How does an antibody grip a surface where charged side chains, backbone groups and greasy patches lie side by side? Each calls for different chemistry, and any polar group that gives up water needs a new partner. The target here is ribosome-binding factor A from the Parcubacteria group, and the site spans a helix end, a loop and neighbouring strands. All structures and binding effects below are inferred by computation, not observed.

Target sequence: MPSELRREKIENLLREELAKILDRDIEFPGRTIVTVTRVKSSVDGHYANAYVSILGADPAGALAALKKTIYHIQKSVNKKIRIRPVPRIAFKIDAEEFNRERVEKRIAVLKRKGEL

Starting antibody, heavy and light variable domains: VH: DVQLQESGPSLVKPSQTLSLTCSVTGDPVTSRSWSWIRKFPGNRLEYMGYVELDGKIYYNPSLKSRISITRDTSKNQYYLDLNSVTTEDTATYYCANLKGIYWGQGTLVTVSA VL: DIVLTQSPATLSVTPGNSVSLSCRASQSVNLLLHWYQQKSHESPRLLIKAASNRMSGIPSRFSGSGSGTDFTLSINSVETEDFGMYFCQQVYRNPSTFGGGTKLEIK

Computed backbone of the complex, before any changes:
């Protein structure tokens, strides 16, 4: 039975472990950087959303890389995390999507004008 | 875990082709994107090029099509060929994954007559 | 090519003191700048990715900040194992480029 404090500790542990796994094991397109920003687990501990920030030229390629490798990522979490149940991980874009989309639209305008 | 090791000649004559091998252990060579980086005397680093896990290649234009990067999945290696070298190509050559997390130890290649 | 200018070229510090290293880009690289450490006879070690994201295993005394053209690597309470070369790298546009480095040495 997780308390709010226990859930927060588990979320921080997952964030750190997922960051290690992504850094060490997952290859993203060359100018695209993926960072795990926060993790939110379900109250029952069976599921966790890992939110990511994607920086660079190929966000779609980065998402594809996460999808292609999700089973490896989950296997690595299962080996490292000693709590039970081990949450099933799903990746989500961080809530900053509006700000990222606005920046991307500005970059596209500059590219059309030849300023990039 | 993933380990990289450069191998090849330490001395190459001008106008020849410099050929280096990076041996990869711990993962298939096709599972990551790999790069070559060199460090000149005086601590200047140059990003030479990379091959992505799907085989797509990028070369630094400064190398003027002298560069070739290839992979061999059966030997789990990737390679650097640099044609028509001059003394200006004297450097320590590193293989690394594209993200810059895993590096070989580096190999010094001297170009001289 | 995007030029990265690191300053100072050499920084002498007594262990225990804090330092800041500068990297300035000739045009905006957004947040797409990395910091590396390279000690004598070793390969580069990635410290900070994307301006401020400390890599796992890197001590918390290392931090990065900045965006656009102006970036800083800070080391709080320098330890003897921190001496060596520090390089910034932009990964915003190909070709990726590196700064000329800052040598951190004992005062």
């Amino acid at each position: 039975m997780p308390s709010e404090l226990r859930r927060e500790k588990i979320e921080n542990l997952l964030r750190e472990e997922l960051a290690k796994i992504l850094d060490r094991d997952i290859e993203f397109p060359g100018r695209t950087i993926v960072t795990v920003t926060r993790v939110k687990s379900s109250v029952d501990g069976h599921y966790a959303n890992a939110y990511v920030s994607i920086l660079g030229a190929d966000p779609a390629g980065a998402l594809a890389a996460l999808k292609k490798t999700i089973y490896h990522i989950q296997k690595s979490v299962n080996k490292k995390i000693r709590i039970r149940p081990v949450p099933r991980i799903a990746f989500k874009i961080d809530a900053e999507e509006f700000n990222r989309e606005r920046v991307e639209k500005r970059i596209a305008v500059l590219k059309r004008k030849g300023e990039l | 875990d993933v380990q990289l090791q450069e191998s090849g000649p330490s001395l190459v004559k001008p106008s020849q082709t410099l050929s280096l091998t990076c041996s990869v252990t711990g993962d298939p060579v096709t599972s990551r994107s790999w790069s070559w980086i060199r460090k000149f005397p005086g601590n200047r680093l140059e990003y030479m090029g990379y091959v992505e896990l799907d085989g797509k290649i990028y070369y630094n234009p400064s190398l003027k099509s002298r560069i070739s990067i290839t992979r061999d999945t059966s030997k789990n290696q990737y390679y650097l060929d640099l044609n028509s070298v001059t003394t200006e190509d004297t450097a320590t050559y590193y293989c690394a994954n594209l993200k810059g997390i895993y590096w070989g130890q580096g190999t010094l290649v001297t170009v001289s007559a | 090519d995007i030029v990265l200018t690191q300053s100072p070229a050499t920084l002498s510090v007594t262990p225990g003191n804090s330092v800041s290293l500068s990297c300035r880009a000739s045009q905006s690289v957004n947040l797409l700048l990395h910091w590396y450490q390279q000690k004598s006879h070793e390969s580069p070690r990635l410290l900070i990715k994307a301006a401020s994201n400390r890599m796992s295993g890197i001590p918390s005394r290392f931090s990065g900040s900045g965006s656009g053209t102006d970036f800083t690597l800070s080391i709080n309470s320098v330890e003897t194992e921190d001496f060596g070369m520090y390089f910034c790298q932009q990964v915003y546009r190909n070709p990726s480029t590196f700064g000329g480095g800052t040598k951190l040495e004992i005062k």

Numbering runs sequentially along each chain, and binder residues are marked heavy or light. Each step makes one or more swaps in the incumbent, the best design so far, and is compared with it.

What does light L31Y/H34K do? The pair is predicted to diminish binding sharply. In the starting design these CDR-L1 residues lie against target L55 and I33, respectively; afterwards, the complex cannot be modelled with confidence. A bulkier ring and a charge may suit this hydrophobic patch poorly, but neither swap can be blamed individually.

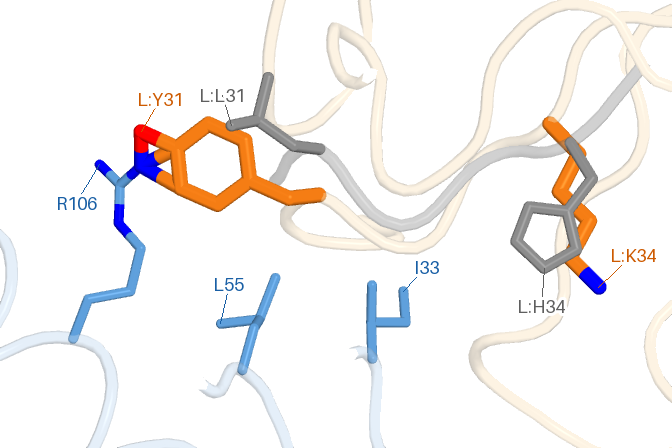
Light L31Y/H34K near target I33, L55 and R106, with old side chains in gray, new ones in orange and target residues in blue. Here and below, any dashes link polar atoms that lie close in one sampled model; the discussion ignores those that don't recur across predictions.

What about light H34Y alone? This step is predicted to diminish binding. The histidine rests on target I33, whereas the tyrosine variant has no reliable placement. The larger ring may not fit, though there are no trustworthy contacts to confirm it.

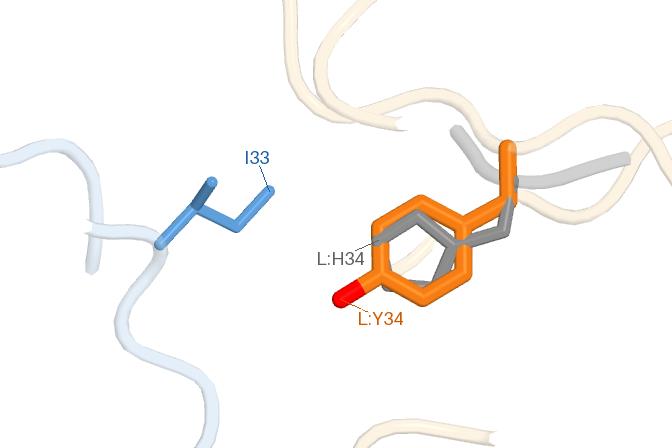
Light H34Y beside target I33.

How does heavy L98Y fare in CDR-H3? Predicted binding stays about level. Leucine only grazes target G30, while tyrosine settles against it and hydrogen-bonds to the backbone of target R31. New contacts need not bring a net gain, and the starting design remains the incumbent.

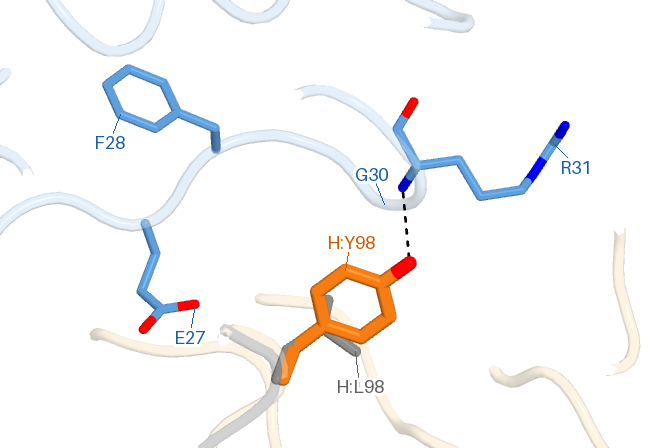
Heavy L98Y with target E27, F28, G30 and R31.

And if heavy L98Y comes with light L32F? Together they are predicted to boost binding. The tyrosine now lies against target R31, and the CDR-L1 phenylalanine keeps the leucine's contacts with target I33 and L55, perhaps covering them more fully. Since the tyrosine alone made little difference, the gain probably comes from the phenylalanine or the combination. Both swaps are carried forward.

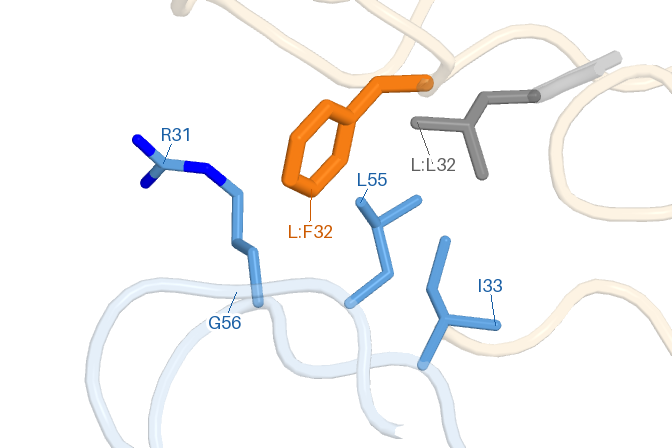
Light L32F with target R31, I33, L55 and G56.

What follows from heavy K99H/I101N, both in CDR-H3? A steep fall in binding is predicted. The lysine hydrogen-bonds to the backbone of target L22, D23 and I26, and the isoleucine leans on D23; the variant yields no dependable arrangement. Histidine is shorter and usually uncharged, so it may be unable to serve those backbone oxygens, though the asparagine could also contribute.

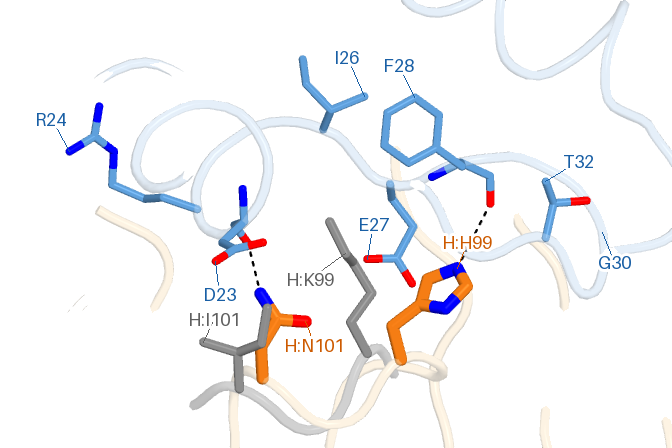
Heavy K99H/I101N with target D23, R24, I26, E27, F28, G30 and T32.

Where does heavy L53T with light Y92K lead? This step is predicted to boost binding, and both swaps join the incumbent. In CDR-H2, threonine touches target E27 as leucine did, offering a smaller, more polar neighbour to the acid. In CDR-L3, the tyrosine had only brushed target R31, while the lysine hydrogen-bonds to it through its own backbone. That bond does not use the lysine's charge, and the credit cannot be divided between the swaps.

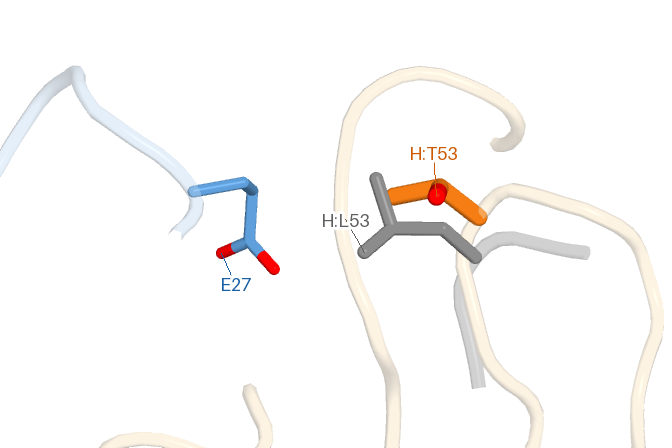
Heavy L53T beside target E27.

What happens with light N53V in CDR-L2? The valine is predicted to boost binding and is kept. Asparagine both touches and hydrogen-bonds to target T35; valine keeps only the packing, and light K49 also loses touch with T35. A snug nonpolar contact may be worth more here than a hydrogen bond that water could supply equally well.

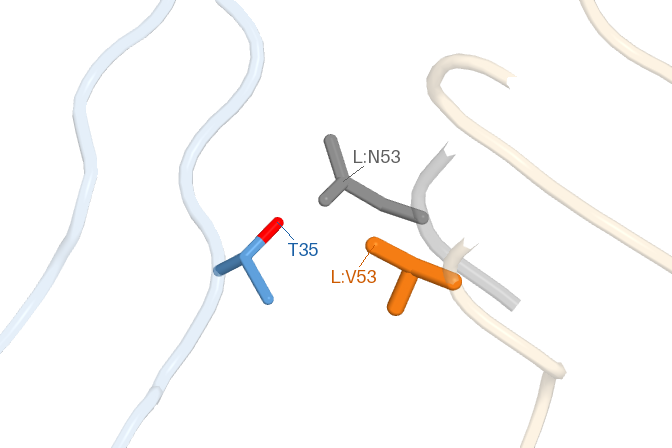
Light N53V beside target T35.

How does the interface respond to light L31V/V53A? These swaps are predicted to diminish binding, so the incumbent stands. The new valine still meets target L55, but alanine hardly reaches target T35, although light K49 regains contact there. Thinner packing is a plausible cause, and either shortened side chain could be responsible.

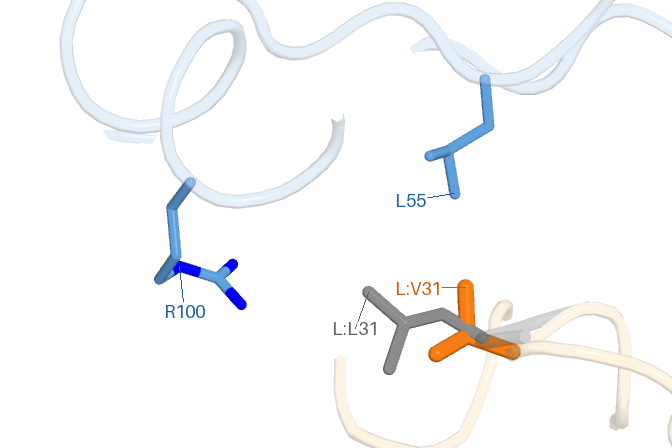
Light L31V with target L55 and R100.

Does light N94Q in CDR-L3 make a difference? Predicted binding is essentially unchanged, and the swap is not kept. Both amides merely skim target R31, so the extra length finds little to do. A hydrogen bond appears elsewhere, between heavy S33 and target E27, without evident benefit.

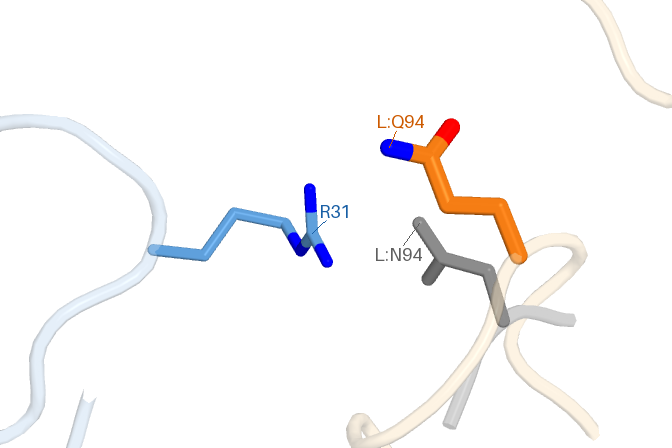
Light N94Q near target R31.

What comes of heavy K99R/I101A? The step is predicted to diminish binding greatly. Arginine gives up the lysine's bonds to the backbone of target L22, D23 and I26, instead lying on target F28 and bonding to the backbone of T32. Alanine retains little of the isoleucine's contact with D23. Positive charge alone may not be enough at heavy 99, although the paired swap clouds that inference.

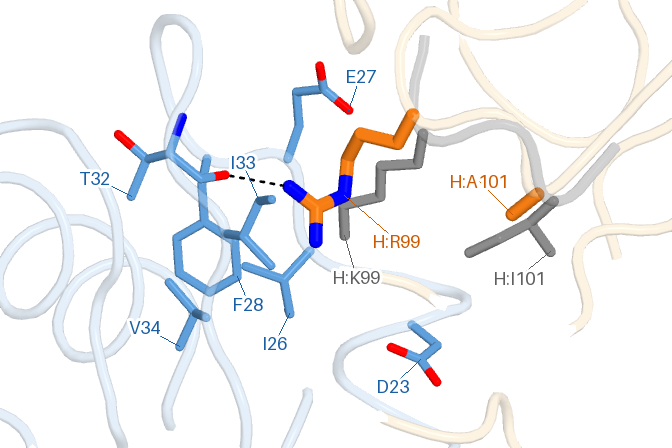
Heavy K99R/I101A with target D23, I26, E27, F28, T32, I33 and V34.

What does heavy K99M do by itself? It is predicted to diminish binding. Methionine resembles lysine in length but lacks its ammonium group, and it rests on target I33 with the backbone bonds gone. Hydrogen bonds gained from heavy S33 to target E27 and from heavy Y102 to the backbone of target R24 apparently fail to compensate. This single swap points to the lysine's tip as the valuable part.

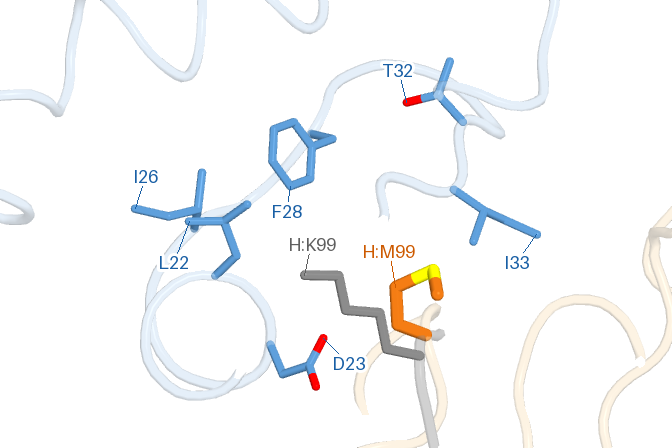
Heavy K99M with target L22, D23, I26, F28, T32 and I33.

How about heavy S31G with light R93F? The prediction shows little change in binding, and the incumbent stays. In CDR-H1, glycine is as marginal to target E27 as serine was. In CDR-L3, arginine has no lasting contact and phenylalanine only glances off target R31. Both positions seem peripheral.

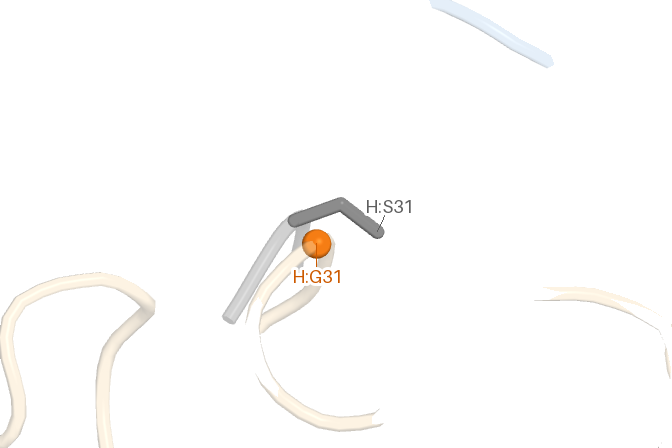
Heavy S31G, with no target residue near enough to be drawn.

What is the effect of light K49R, in the framework? It is predicted to diminish binding severely. Arginine preserves the salt bridge to target D23 and the hydrogen bond to the backbone of V34, and adds a bond to T35, but loses the lysine's packing on I33. Its broad, flat tip may fit less well, though the contacts alone do not explain so large a drop.

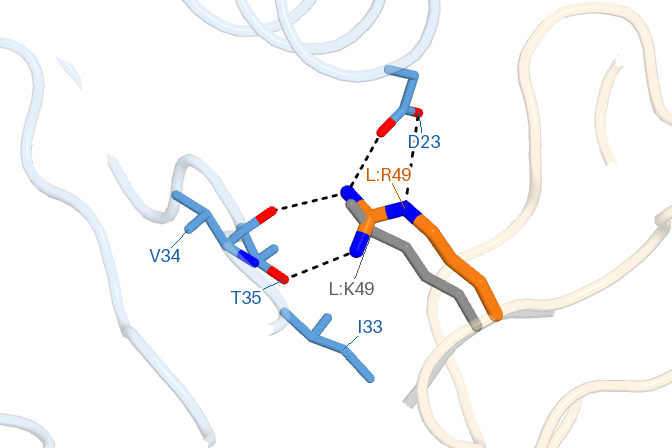
Light K49R with target D23, I33, V34 and T35.

And heavy K99V? A large loss of binding is predicted. The short valine makes no sustained contact, leaving the backbone of target L22, D23 and I26 without its partner, and heavy R32 comes away from target E27. Heavy S33 and Y102 gain the same bonds as with methionine. Valine may fare worse because it lacks both the ammonium group and the reach for substitute packing.

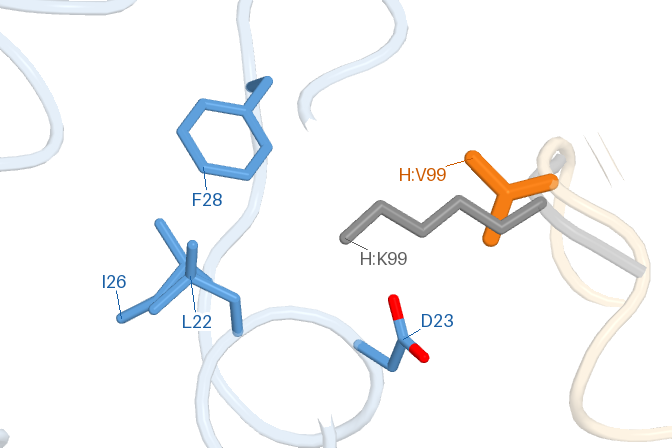
Heavy K99V with target L22, D23, I26 and F28.

What does light S96D bring to CDR-L3? It is predicted to boost binding and is carried forward. Serine has no steady partner, whereas aspartate forms a salt bridge with target R31. Heavy Y98 and the backbone of light V91 also gain hydrogen bonds to R31, while the backbone bond from light K92 disappears. The negative charge probably holds the arginine where these neighbours can engage it.

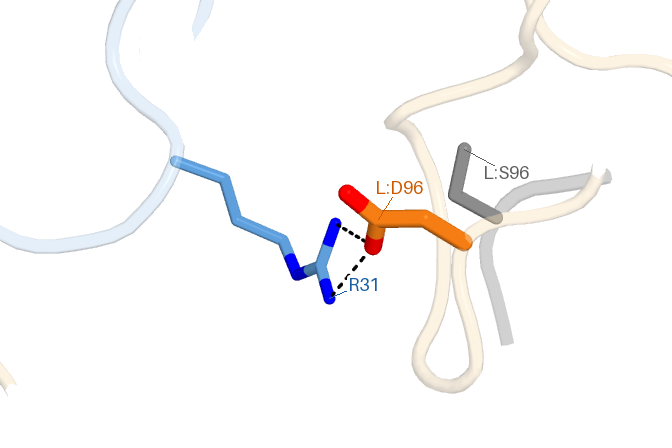
Light S96D beside target R31.

The best design overall carries heavy L53T/L98Y and light L32F/N53V/Y92K/S96D. It is predicted to bind far better than the starting antibody, with a confidently modelled interface.

Final sequences: VH: DVQLQESGPSLVKPSQTLSLTCSVTGDPVTSRSWSWIRKFPGNRLEYMGYVETDGKIYYNPSLKSRISITRDTSKNQYYLDLNSVTTEDTATYYCANYKGIYWGQGTLVTVSA VL: DIVLTQSPATLSVTPGNSVSLSCRASQSVNLFLHWYQQKSHESPRLLIKAASVRMSGIPSRFSGSGSGTDFTLSINSVETEDFGMYFCQQVKRNPDTFGGGTKLEIK

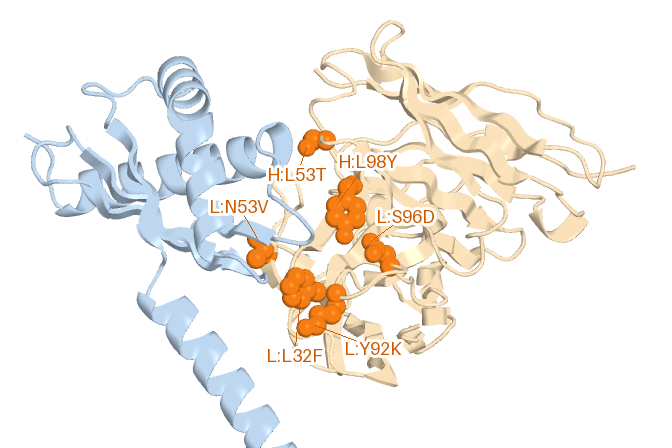
The whole final complex, with the target in pale blue, the binder in pale orange and side chains changed from the start as orange spheres.

For this target, the predictions favor lysine at heavy 99, bonding to the backbone of target L22, D23 and I26, and lysine at light 49, bridging to target D23 while lying on I33. They favor nonpolar cover for the strands: leucine at light 31 and phenylalanine at light 32 over target L55 and I33, and valine at light 53 on target T35. Target R31 is best served by aspartate at light 96, with heavy Y98 and the light V91 backbone alongside. Heavy R32 and I101 supply further contacts around target D23 to E27, though neither was tested alone. The predictions argue against replacing either key lysine, even with arginine, against tyrosine at light 34, and against shortening light 31 and 53 together.